The starting design is a 64-residue minibinder directed at an NYN domain-containing protein from Chlamydomonadales.

Target: MTPEALANLKELELPGRDGPKQKEVLIVWDIENCRIPVGVPAREVEKAISNAFLYLHRRKKAGFACSISEESLAALSSAYGRPDADYLKTHTKMVMAAGGGKYKSSDTKLLEEIESFVVRQSRDDRTAQSVLVVITGDGDFTKAILQAMDQGMDLEVLHPLGMTSRNLLWVIWGGV

Starting design: MTKEEFIKIVKEELGDISIPLSADYFEKDDDGSRLIITANNTEYEFGIYNLLPEIISVKKRYKL

Computed backbone of the complex, before any changes:
């Protein structure tokens, strides 16, 4: 496939893009669960995600939040230089894991971003023009995803192969 | 990756769920692969990006 064909097809869409009305998207990325591949700068992943789920569809950006530990952020700086970590800080709303090291407080803050988006769009009667993109395999997101779906939002999930919560799989793949 | 390889990945991720799957569309390009499958009167769109080979994107598309 040529680059022109890629732009035309939008590698994720068969006749192109969303319908005629512009949709608004929130992207949340649980980096500790759905990790940046070794050898790929964080900026390249952010660009790929934003292109695929925001720019190619000409969506309005409601937000792009990510959660990352201090250790993982330091590893990005060590591998690709401070500019790569700084890129992630400036192109996302970065949530740091609270000093405990495990994933407890960062999940809560990402879930708050989702809830805030659902509440706001519901209040404004805009859920049918809303897209929620969730990048995780963590079952802790299952309830928030169901609530967004119940309000009529479009849902797109990126999750790790072979490592995703069974409950989450059942929700996003329809329990089929 | 080939269409058959992508279908195998999807079936493996579904695990022990036995569902008749038909692939309505498959595309491969420089950025990744995309597969559209219909199951139980529901259309699903999957994506695997070359930069993120261990992650799959899933979108449920409803089709009457």
């Amino acid at each position: 496939m040529t680059p022109e064909a890629l732009a035309n097809l939008k590698e994720l869409e068969l006749p192109g893009r969303d319908g005629p009305k512009q949709k608004e998207v929130l992207i949340v990325w649980d980096i500790e669960n759905c990790r940046i591949p070794v050898g790929v700068p964080a900026r390249e992943v952010e660009k790929a995600i934003s292109n695929a789920f925001l720019y190619l569809h000409r969506r309005k950006k409601a937000g792009f939040a990510c959660s990352i530990s201090e250790e993982s952020l330091a590893a990005l700086s060590s591998a690709y230089g401070r500019p790569d970590a700084d890129y992630l800080k400036t192109h996302t709303k970065m949530v740091m894991a609270a000093g405990g090291g495990k994933y407890k407080s960062s999940d809560t803050k990402l879930l708050e971003e989702i809830e805030s988006f659902v509440v706001r769009q519901s209040r404004d009667d805009r859920t049918a023009q809303s897209v929620l993109v969730v990048i995780t395999g963590d079952g802790d997101f299952t309830k928030a995803i169901l609530q967004a779906m119940d309000q009529g939002m479009d849902l797109e999930v990126l999750h790790p192969l072979g490592m995703t919560s069974r409950n989450l799989l059942w929700v996003i793949w329809g329990g089929v | 990756m080939t269409k058959e390889e992508f279908i195998k990945i999807v079936k493996e991720e579904l695990g022990d769920i036995s569902i008749p799957l038909s692939a309505d569309y498959f595309e491969k390009d420089d950025d990744g692969s995309r597969l559209i499958i219909t199951a139980n009167n529901t259309e699903y769109e999957f994506g695997i990006y070359n930069l993120l080979p261990e992650i799959i994107s899933v979108k449920k598309r409803y089709k009457l």

The binder's fourth strand pairs with a target strand, with backbone hydrogen bonds running from binder Glu54, Ile56 and Val58 to target Leu161, His159 and Val157, respectively. On one side, binder Val10, Glu13, Leu14, Phe46, Ile56 and Val58 gather around target Trp173. On the other, binder Tyr49, Leu51 and Leu52 meet the target helix that includes Glu44, Val45 and Ala52. All structures are computed, and every statement about binding rests on a prediction for the interface rather than a measurement. Each candidate is made from, and compared with, the best design so far.

## Candidate 1: Glu13Asp + Asn40Ala

Binder Glu13, in the first helix, lies against target His159, Leu161, Leu169 and Trp173 and hydrogen-bonds to the backbones of Gly162 and Arg166. Binder Asn40, in a loop, grazes target Val176. The pair is predicted to leave binding about unchanged and is not kept. The shorter Asp13 retains only Leu161 and Gly162, and Ala40 makes no lasting contact. The contacts do not explain why these losses are tolerated.

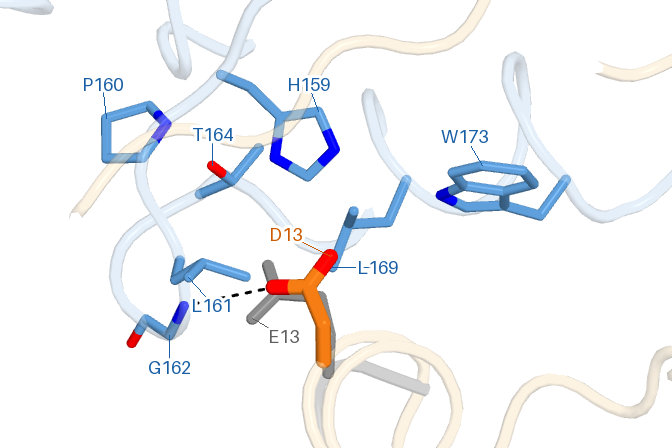
Binder Glu13Asp with target His159, Leu161, Gly162 and Trp173, showing the old side chain in gray, the new one in orange and target residues in blue. Dashes in these pictures mark polar contacts in a single prediction; some don't hold up in repeat predictions, and the text doesn't count them.

## Candidate 2: Asp16Glu

Asp16, in a binder loop, forms a salt bridge with target Arg166. No appreciable change in affinity is expected, and the starting design stays. Glu16 keeps the charge but loses the bridge, suggesting that this ion pair contributes little.

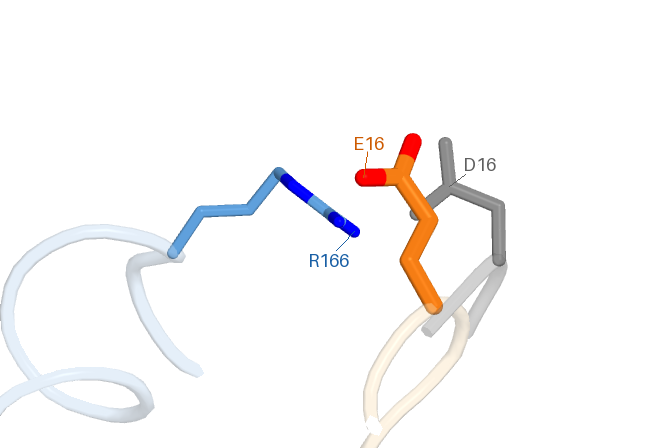
Binder Asp16Glu with target Arg166.

## Candidate 3: Tyr44His

Tyr44, on the binder's third strand, brushes target Ile172, Trp173, Gly174 and Val176. The mutation is predicted to impair binding severely and is discarded. The model cannot place this candidate reliably, so its contacts are unknown. A smaller, more polar ring may be a poor match for this largely nonpolar patch.

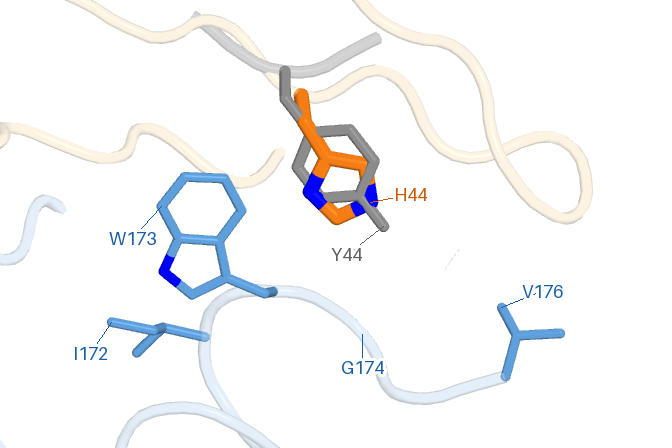
Binder Tyr44His with target Ile172, Trp173, Gly174 and Val176.

## Candidate 4: Val58Asp

Binder Val58, on the fourth strand, pairs with the backbone of target Val157 and rests its side chain against Trp173. This candidate is expected to be a much weaker binder and is dropped. No dependable arrangement of the complex emerges. Aspartate favors strands less than valine does, and burying its charge beside tryptophan is probably costly.

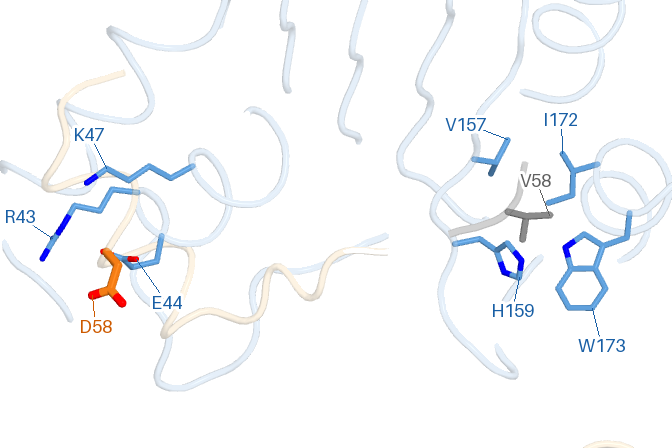
Binder Val58Asp, overlaid on the earlier design's pose, with target Val157, His159, Ile172 and Trp173.

## Candidate 5: Leu51Ile + Lys59Arg

Binder Leu51, in the loop before the fourth strand, touches target Glu44, while binder Lys59, on that strand, lies against target Glu156. Together the mutations are predicted to improve binding, giving a new best design so far. The binder repositions, and its Lys60 gains a hydrogen bond to the backbone of target Val171. Ile51 adds target Val40, and binder Arg59 stays against Glu156, although close to the like charge of target Arg59. The extra nonpolar contact and hydrogen bond may both help, but neither mutation can be credited alone.

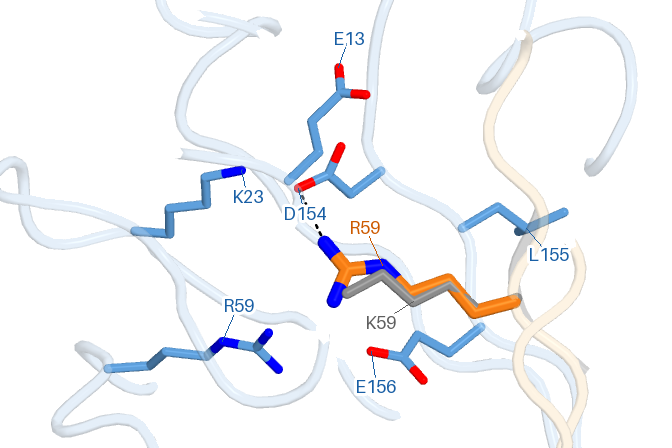
Binder Lys59Arg with target Asp154, Leu155, Glu156 and Arg59.

## Candidate 6: Pro53Val + Arg61His

Binder Pro53, in the same loop, skims target Leu161, and binder Arg61, on the fourth strand, hydrogen-bonds to the backbone of target Glu13. The combination is predicted to destabilize the complex greatly and is set aside. Val53 only grazes target Pro37, His61 touches target Gly16 without the former hydrogen bond, and binder Tyr44 and Leu52 lose Trp173 and Pro37, respectively. Loss of proline's rigidity, arginine's reach or both could be responsible.

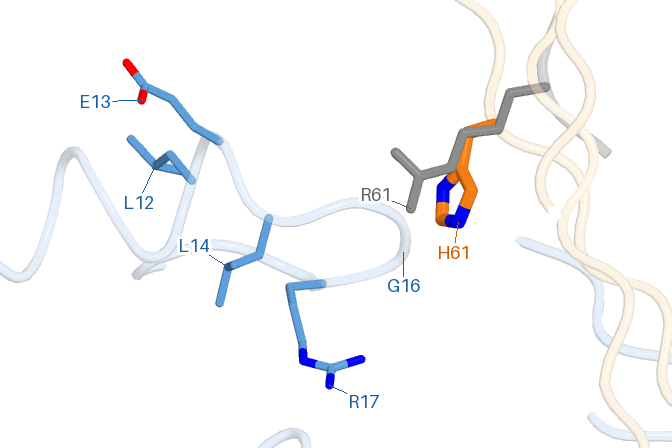
Binder Arg61His with target Glu13, Leu14, Gly16 and Arg17.

## Candidate 7: Tyr44Leu + Ser57Val

Binder Tyr44 now leans on target Trp173 and hydrogen-bonds to its backbone, while binder Ser57, on the fourth strand, touches target Leu158. These mutations are expected to reduce affinity and are not retained. The binder shifts, with Leu44 reaching Val176 instead of Trp173. Val57 adds target Phe53, but binder Tyr49 loses it. Removing the aromatic ring at position 44 is a plausible cause, though the two effects cannot be separated.

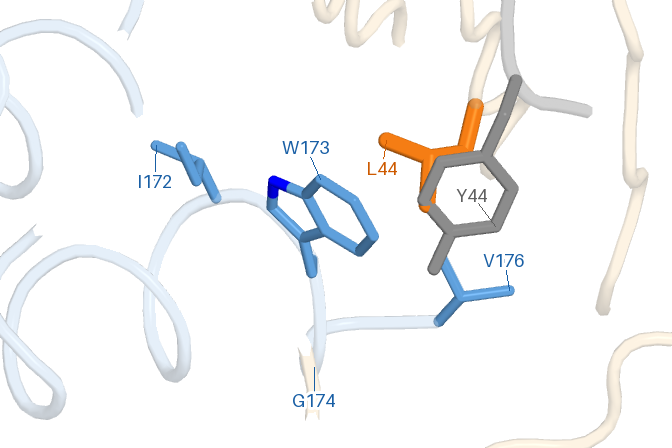
Binder Tyr44Leu with target Ile172, Trp173, Gly174 and Val176.

## Candidate 8: Tyr44Phe

Binder Tyr44 meets target Trp173 through both its ring and a hydrogen bond to the backbone. With phenylalanine, the design is predicted to bind more tightly, and it becomes the best design so far. Phe44 gives up the hydrogen bond but covers target Trp173, Gly175 and Val176. Considered alongside histidine and leucine, this suggests that the site prefers a large, nonpolar aromatic ring and does not need the hydroxyl.

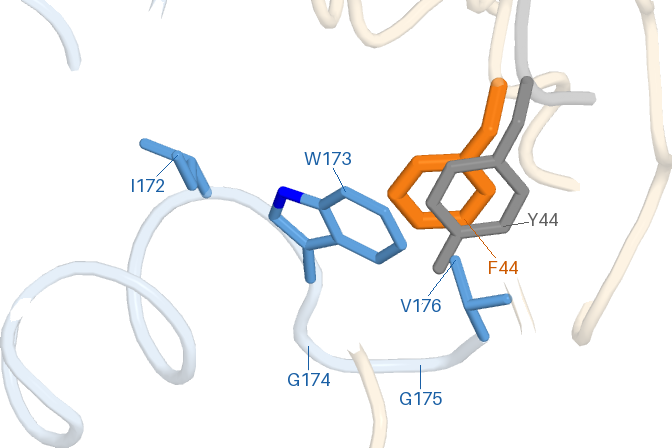
Binder Tyr44Phe with target Trp173, Gly174, Gly175 and Val176.

## Candidate 9: Tyr25Leu

Tyr25, on the binder's first strand, has no persistent contact with the target. The mutation is predicted to impair binding and is rejected. Leu25 makes none either. Elsewhere, binder Ile17 gains target Arg166 and Trp170, while binder Leu14 and Phe44 lose Val176 and Gly175, respectively. The effect may be indirect, arising within the binder's own fold.

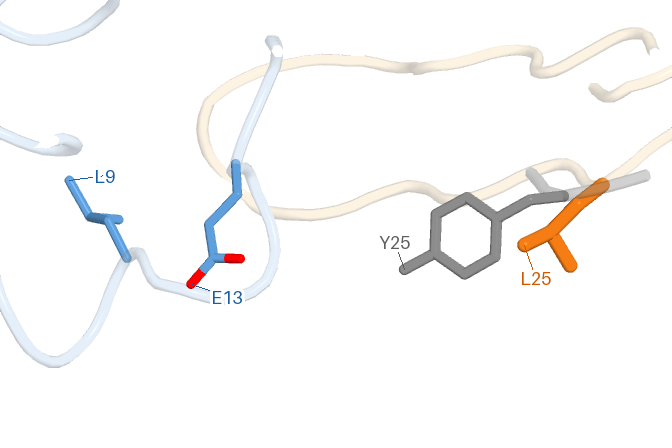
Binder Tyr25Leu with target Leu9 and Glu13.

## Candidate 10: Glu13Asp

Binder Glu13 here contacts target His159, Leu161 and Trp173 and hydrogen-bonds to the Gly162 backbone. The candidate is expected to be a weaker binder and is not kept. Asp13 holds Leu161 and Gly162 but loses His159 and Trp173, and binder Ile56 also leaves Trp173. Glutamate's extra methylene probably helps fill this site, although the neutral result of candidate 1 suggests that the cost depends on context.

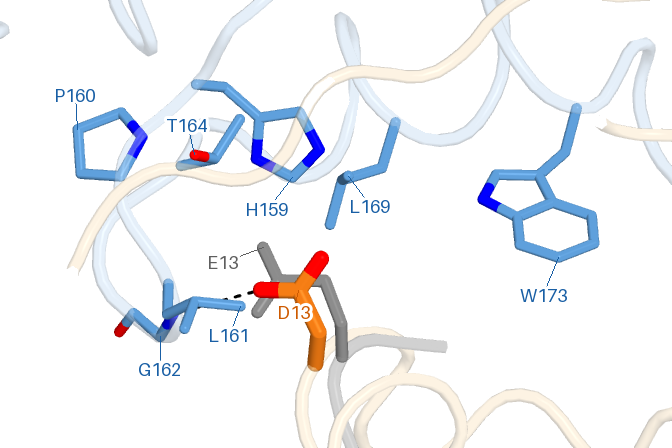
Binder Glu13Asp with target His159, Leu161, Gly162 and Trp173.

## Candidate 11: Leu52Val + Arg59Leu

Binder loop residue Leu52 nestles against target Pro37 and Val45, and binder Arg59 lies along target Glu156, near target Arg59. A sharp reduction in affinity is expected, so the pair is discarded. The predicted placement is too uncertain to yield contacts. Valine may be too short for its nonpolar site, and leucine removes a positive charge beside Glu156, but either could dominate.

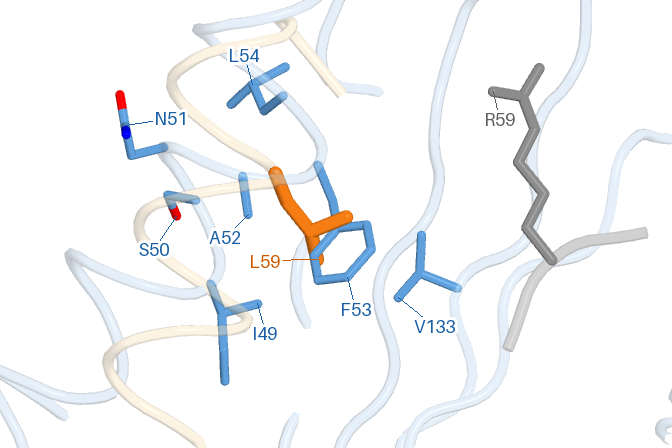
Binder Arg59Leu, overlaid on the earlier design's pose, with target Asn51, Ala52, Phe53 and Leu54.

## Candidate 12: Glu13Asp + Thr38Val

Binder Glu13 engages target His159, Leu161, Gly162 and Trp173, whereas Thr38, on the binder's second strand, has no regular target partner. This candidate is predicted to bind far more weakly and is dropped. Asp13 again loses His159 and Trp173, and Val38 gains nothing. The penalty exceeds that of Glu13Asp alone, which implicates Thr38Val in this combination for reasons the contacts do not reveal.

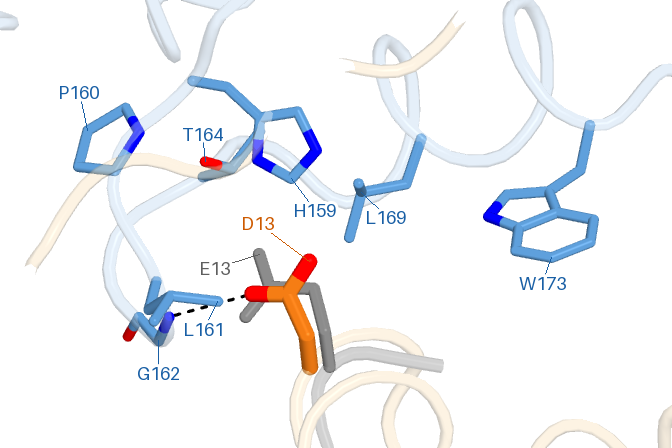
Binder Glu13Asp with target His159, Leu161, Leu169 and Trp173.

## Candidate 13: Ser57Ala

Binder Ser57 sits within the paired strand, against target Leu158. Removing its hydroxyl is predicted to destabilize the complex markedly, and serine stays. Ala57 still touches Leu158, so the local contact offers no explanation. However, the binder settles differently, gaining some contacts while its Glu13, Leu14 and Phe44 lose target Trp173, Val176 and Gly175, respectively. Serine may help maintain the alignment of the interface.

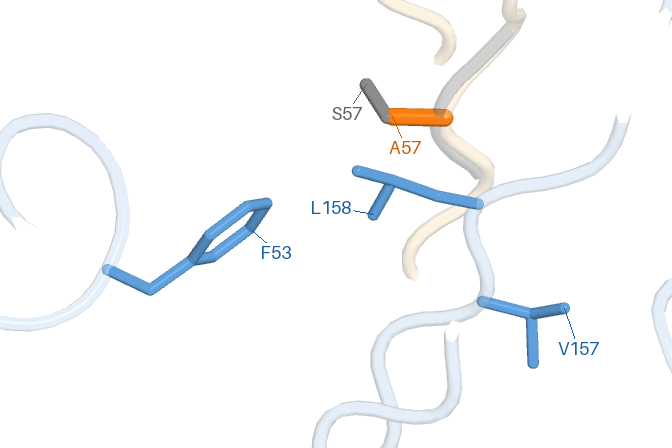
Binder Ser57Ala with target Phe53, Val157 and Leu158.

## Candidate 14: Leu52Met + Ile55Met

Binder Leu52 touches target Pro37 and Val45, and binder Ile55, on the fourth strand, touches target Cys34, Leu158 and His159. The two methionines are expected to enhance affinity, and this becomes the best design so far. Met52 trades Pro37 for Ile49 and Leu158 while keeping Val45, and Met55 retains its partners. Binder Ala39, Tyr49 and Ser57 gain target Val176, Leu158 and Phe53, respectively. Long, flexible side chains may better fill the nonpolar space between the target's helix and strand, though neither mutation is tested alone.

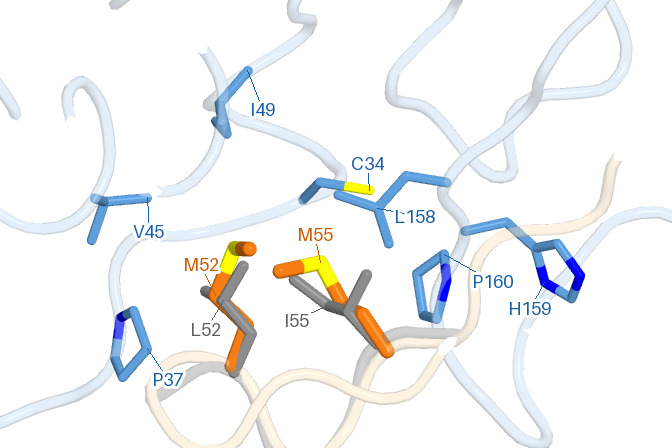
Binder Leu52Met + Ile55Met with target Cys34, Pro37, Val45, Ile49, Leu158 and His159.

## Candidate 15: Phe46Ser + Ser57Ala

Phe46, on the binder's third strand, presses against target Trp173, and binder Ser57 now meets target Phe53 and Leu158. The pair is predicted to impair binding greatly and is rejected. The binder moves, Ser46 makes no stable contact, and Ala57 only skims Phe53, Val157 and Leu158. Losing an aromatic partner for Trp173 is probably unfavorable, but Ser57Ala alone carries a large penalty in candidate 13 and could account for this one.

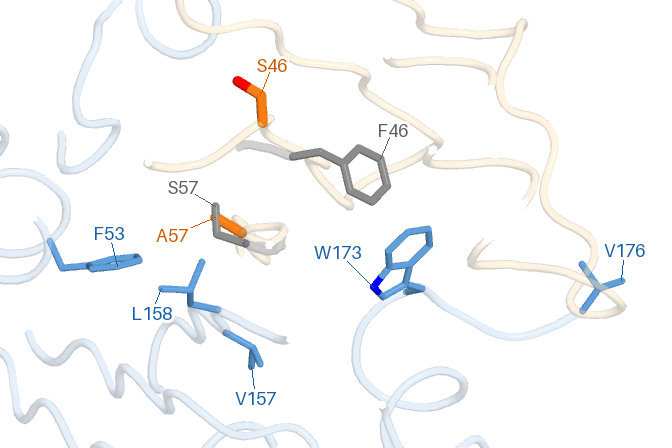
Binder Phe46Ser + Ser57Ala with target Phe53, Leu158, Trp173 and Val176.

## Candidate 16: Ile17Phe

Ile17, in a binder loop, has no consistent target contact at this stage. With phenylalanine the design is expected to be a weaker binder, so isoleucine remains. Phe17 finds no partner either, although binder Ile19 gains target Val176. The contacts leave the decline unexplained.

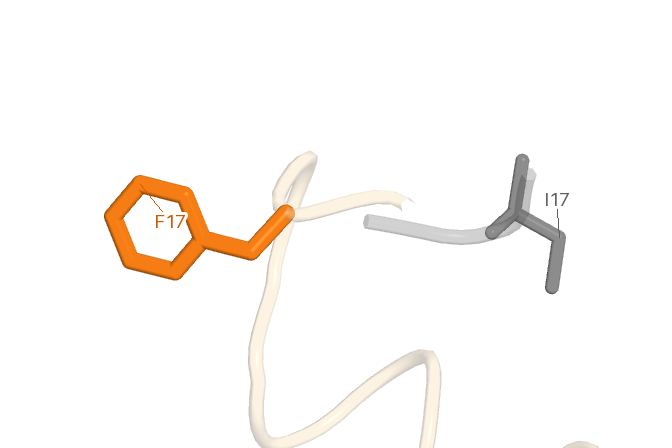
Binder Ile17Phe, with the old binder overlaid on the new pose and no target residue near enough to be drawn.

## Candidate 17: Glu13Asp + Arg59Lys

Binder Glu13 contacts target His159, Leu161, Gly162, Leu169 and Trp173. Binder Arg59, still near target Arg59, now forms a salt bridge with target Glu156 and a hydrogen bond to the Gly16 backbone. The candidate is predicted to bind more weakly and is not carried forward. Asp13 keeps only Leu161 and Gly162. Lys59 still touches Glu156 but loses the bridge and Gly16, instead meeting target Phe53 and hydrogen-bonding to His57 and the Ala52 backbone. The shortened side chain at position 13 may suffice to explain the decline, leaving the role of lysine uncertain.

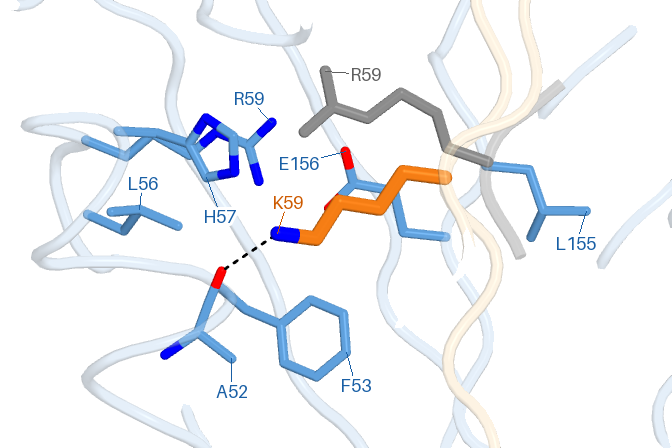
Binder Arg59Lys with target Ala52, Phe53, His57, Arg59 and Glu156.

## Candidate 18: Ile19Leu + Ala39Val

Binder loop residue Ile19 brushes target Val176, and Ala39, on the binder's second strand, rests against the same residue. Affinity is expected to stay about the same, and the pair is not adopted. Leu19 loses its light contact, while Val39 keeps Val176 without adding a partner. This edge of the interface appears to tolerate modest nonpolar substitutions.

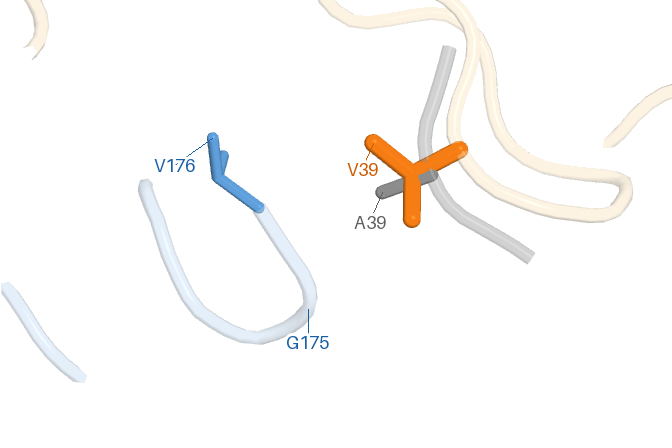
Binder Ala39Val with target Gly175 and Val176.

## Final design and target preferences

The best design overall is candidate 14, which carries Tyr44Phe + Leu51Ile + Leu52Met + Ile55Met + Lys59Arg. It is predicted to bind far more tightly than the starting design, and its interface is modelled with confidence.

Final design: MTKEEFIKIVKEELGDISIPLSADYFEKDDDGSRLIITANNTEFEFGIYNIMPEMISVRKRYKL

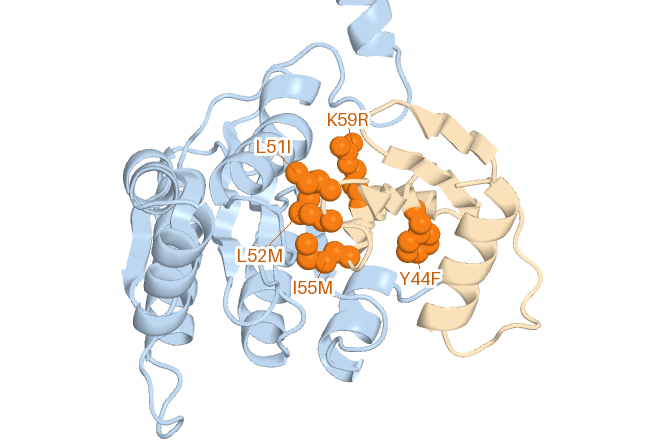
The whole final complex, with the target in pale blue, the binder in pale orange and side chains that differ from the start as orange spheres.

The predictions favor a binder that pairs its fourth strand, through the backbones of residues 54, 56 and 58, with the target segment from Val157 to Leu161, and covers the nonpolar surface on both sides. Around target Trp173 they favor hydrophobic side chains at binder positions 10, 14, 46, 56 and 58, with phenylalanine at 44 extending to Val176. Glutamate at binder position 13 spans this patch and reaches the target Gly162 backbone.

On the other side, the favored arrangement has binder Ile51 against target Val40 and Glu44, and binder Met52 and Met55 around target Leu158, with serine kept at 57. Arginine at binder position 59 complements target Glu156. The mutations at 51, 52, 55 and 59 are supported only as pairs.

The predictions argue against aspartate at binder position 58, histidine at 44, alanine at 57 and, in most settings, aspartate at 13. Changes at positions without direct contacts also call for caution, since both Tyr25Leu and Ile17Phe are expected to reduce affinity.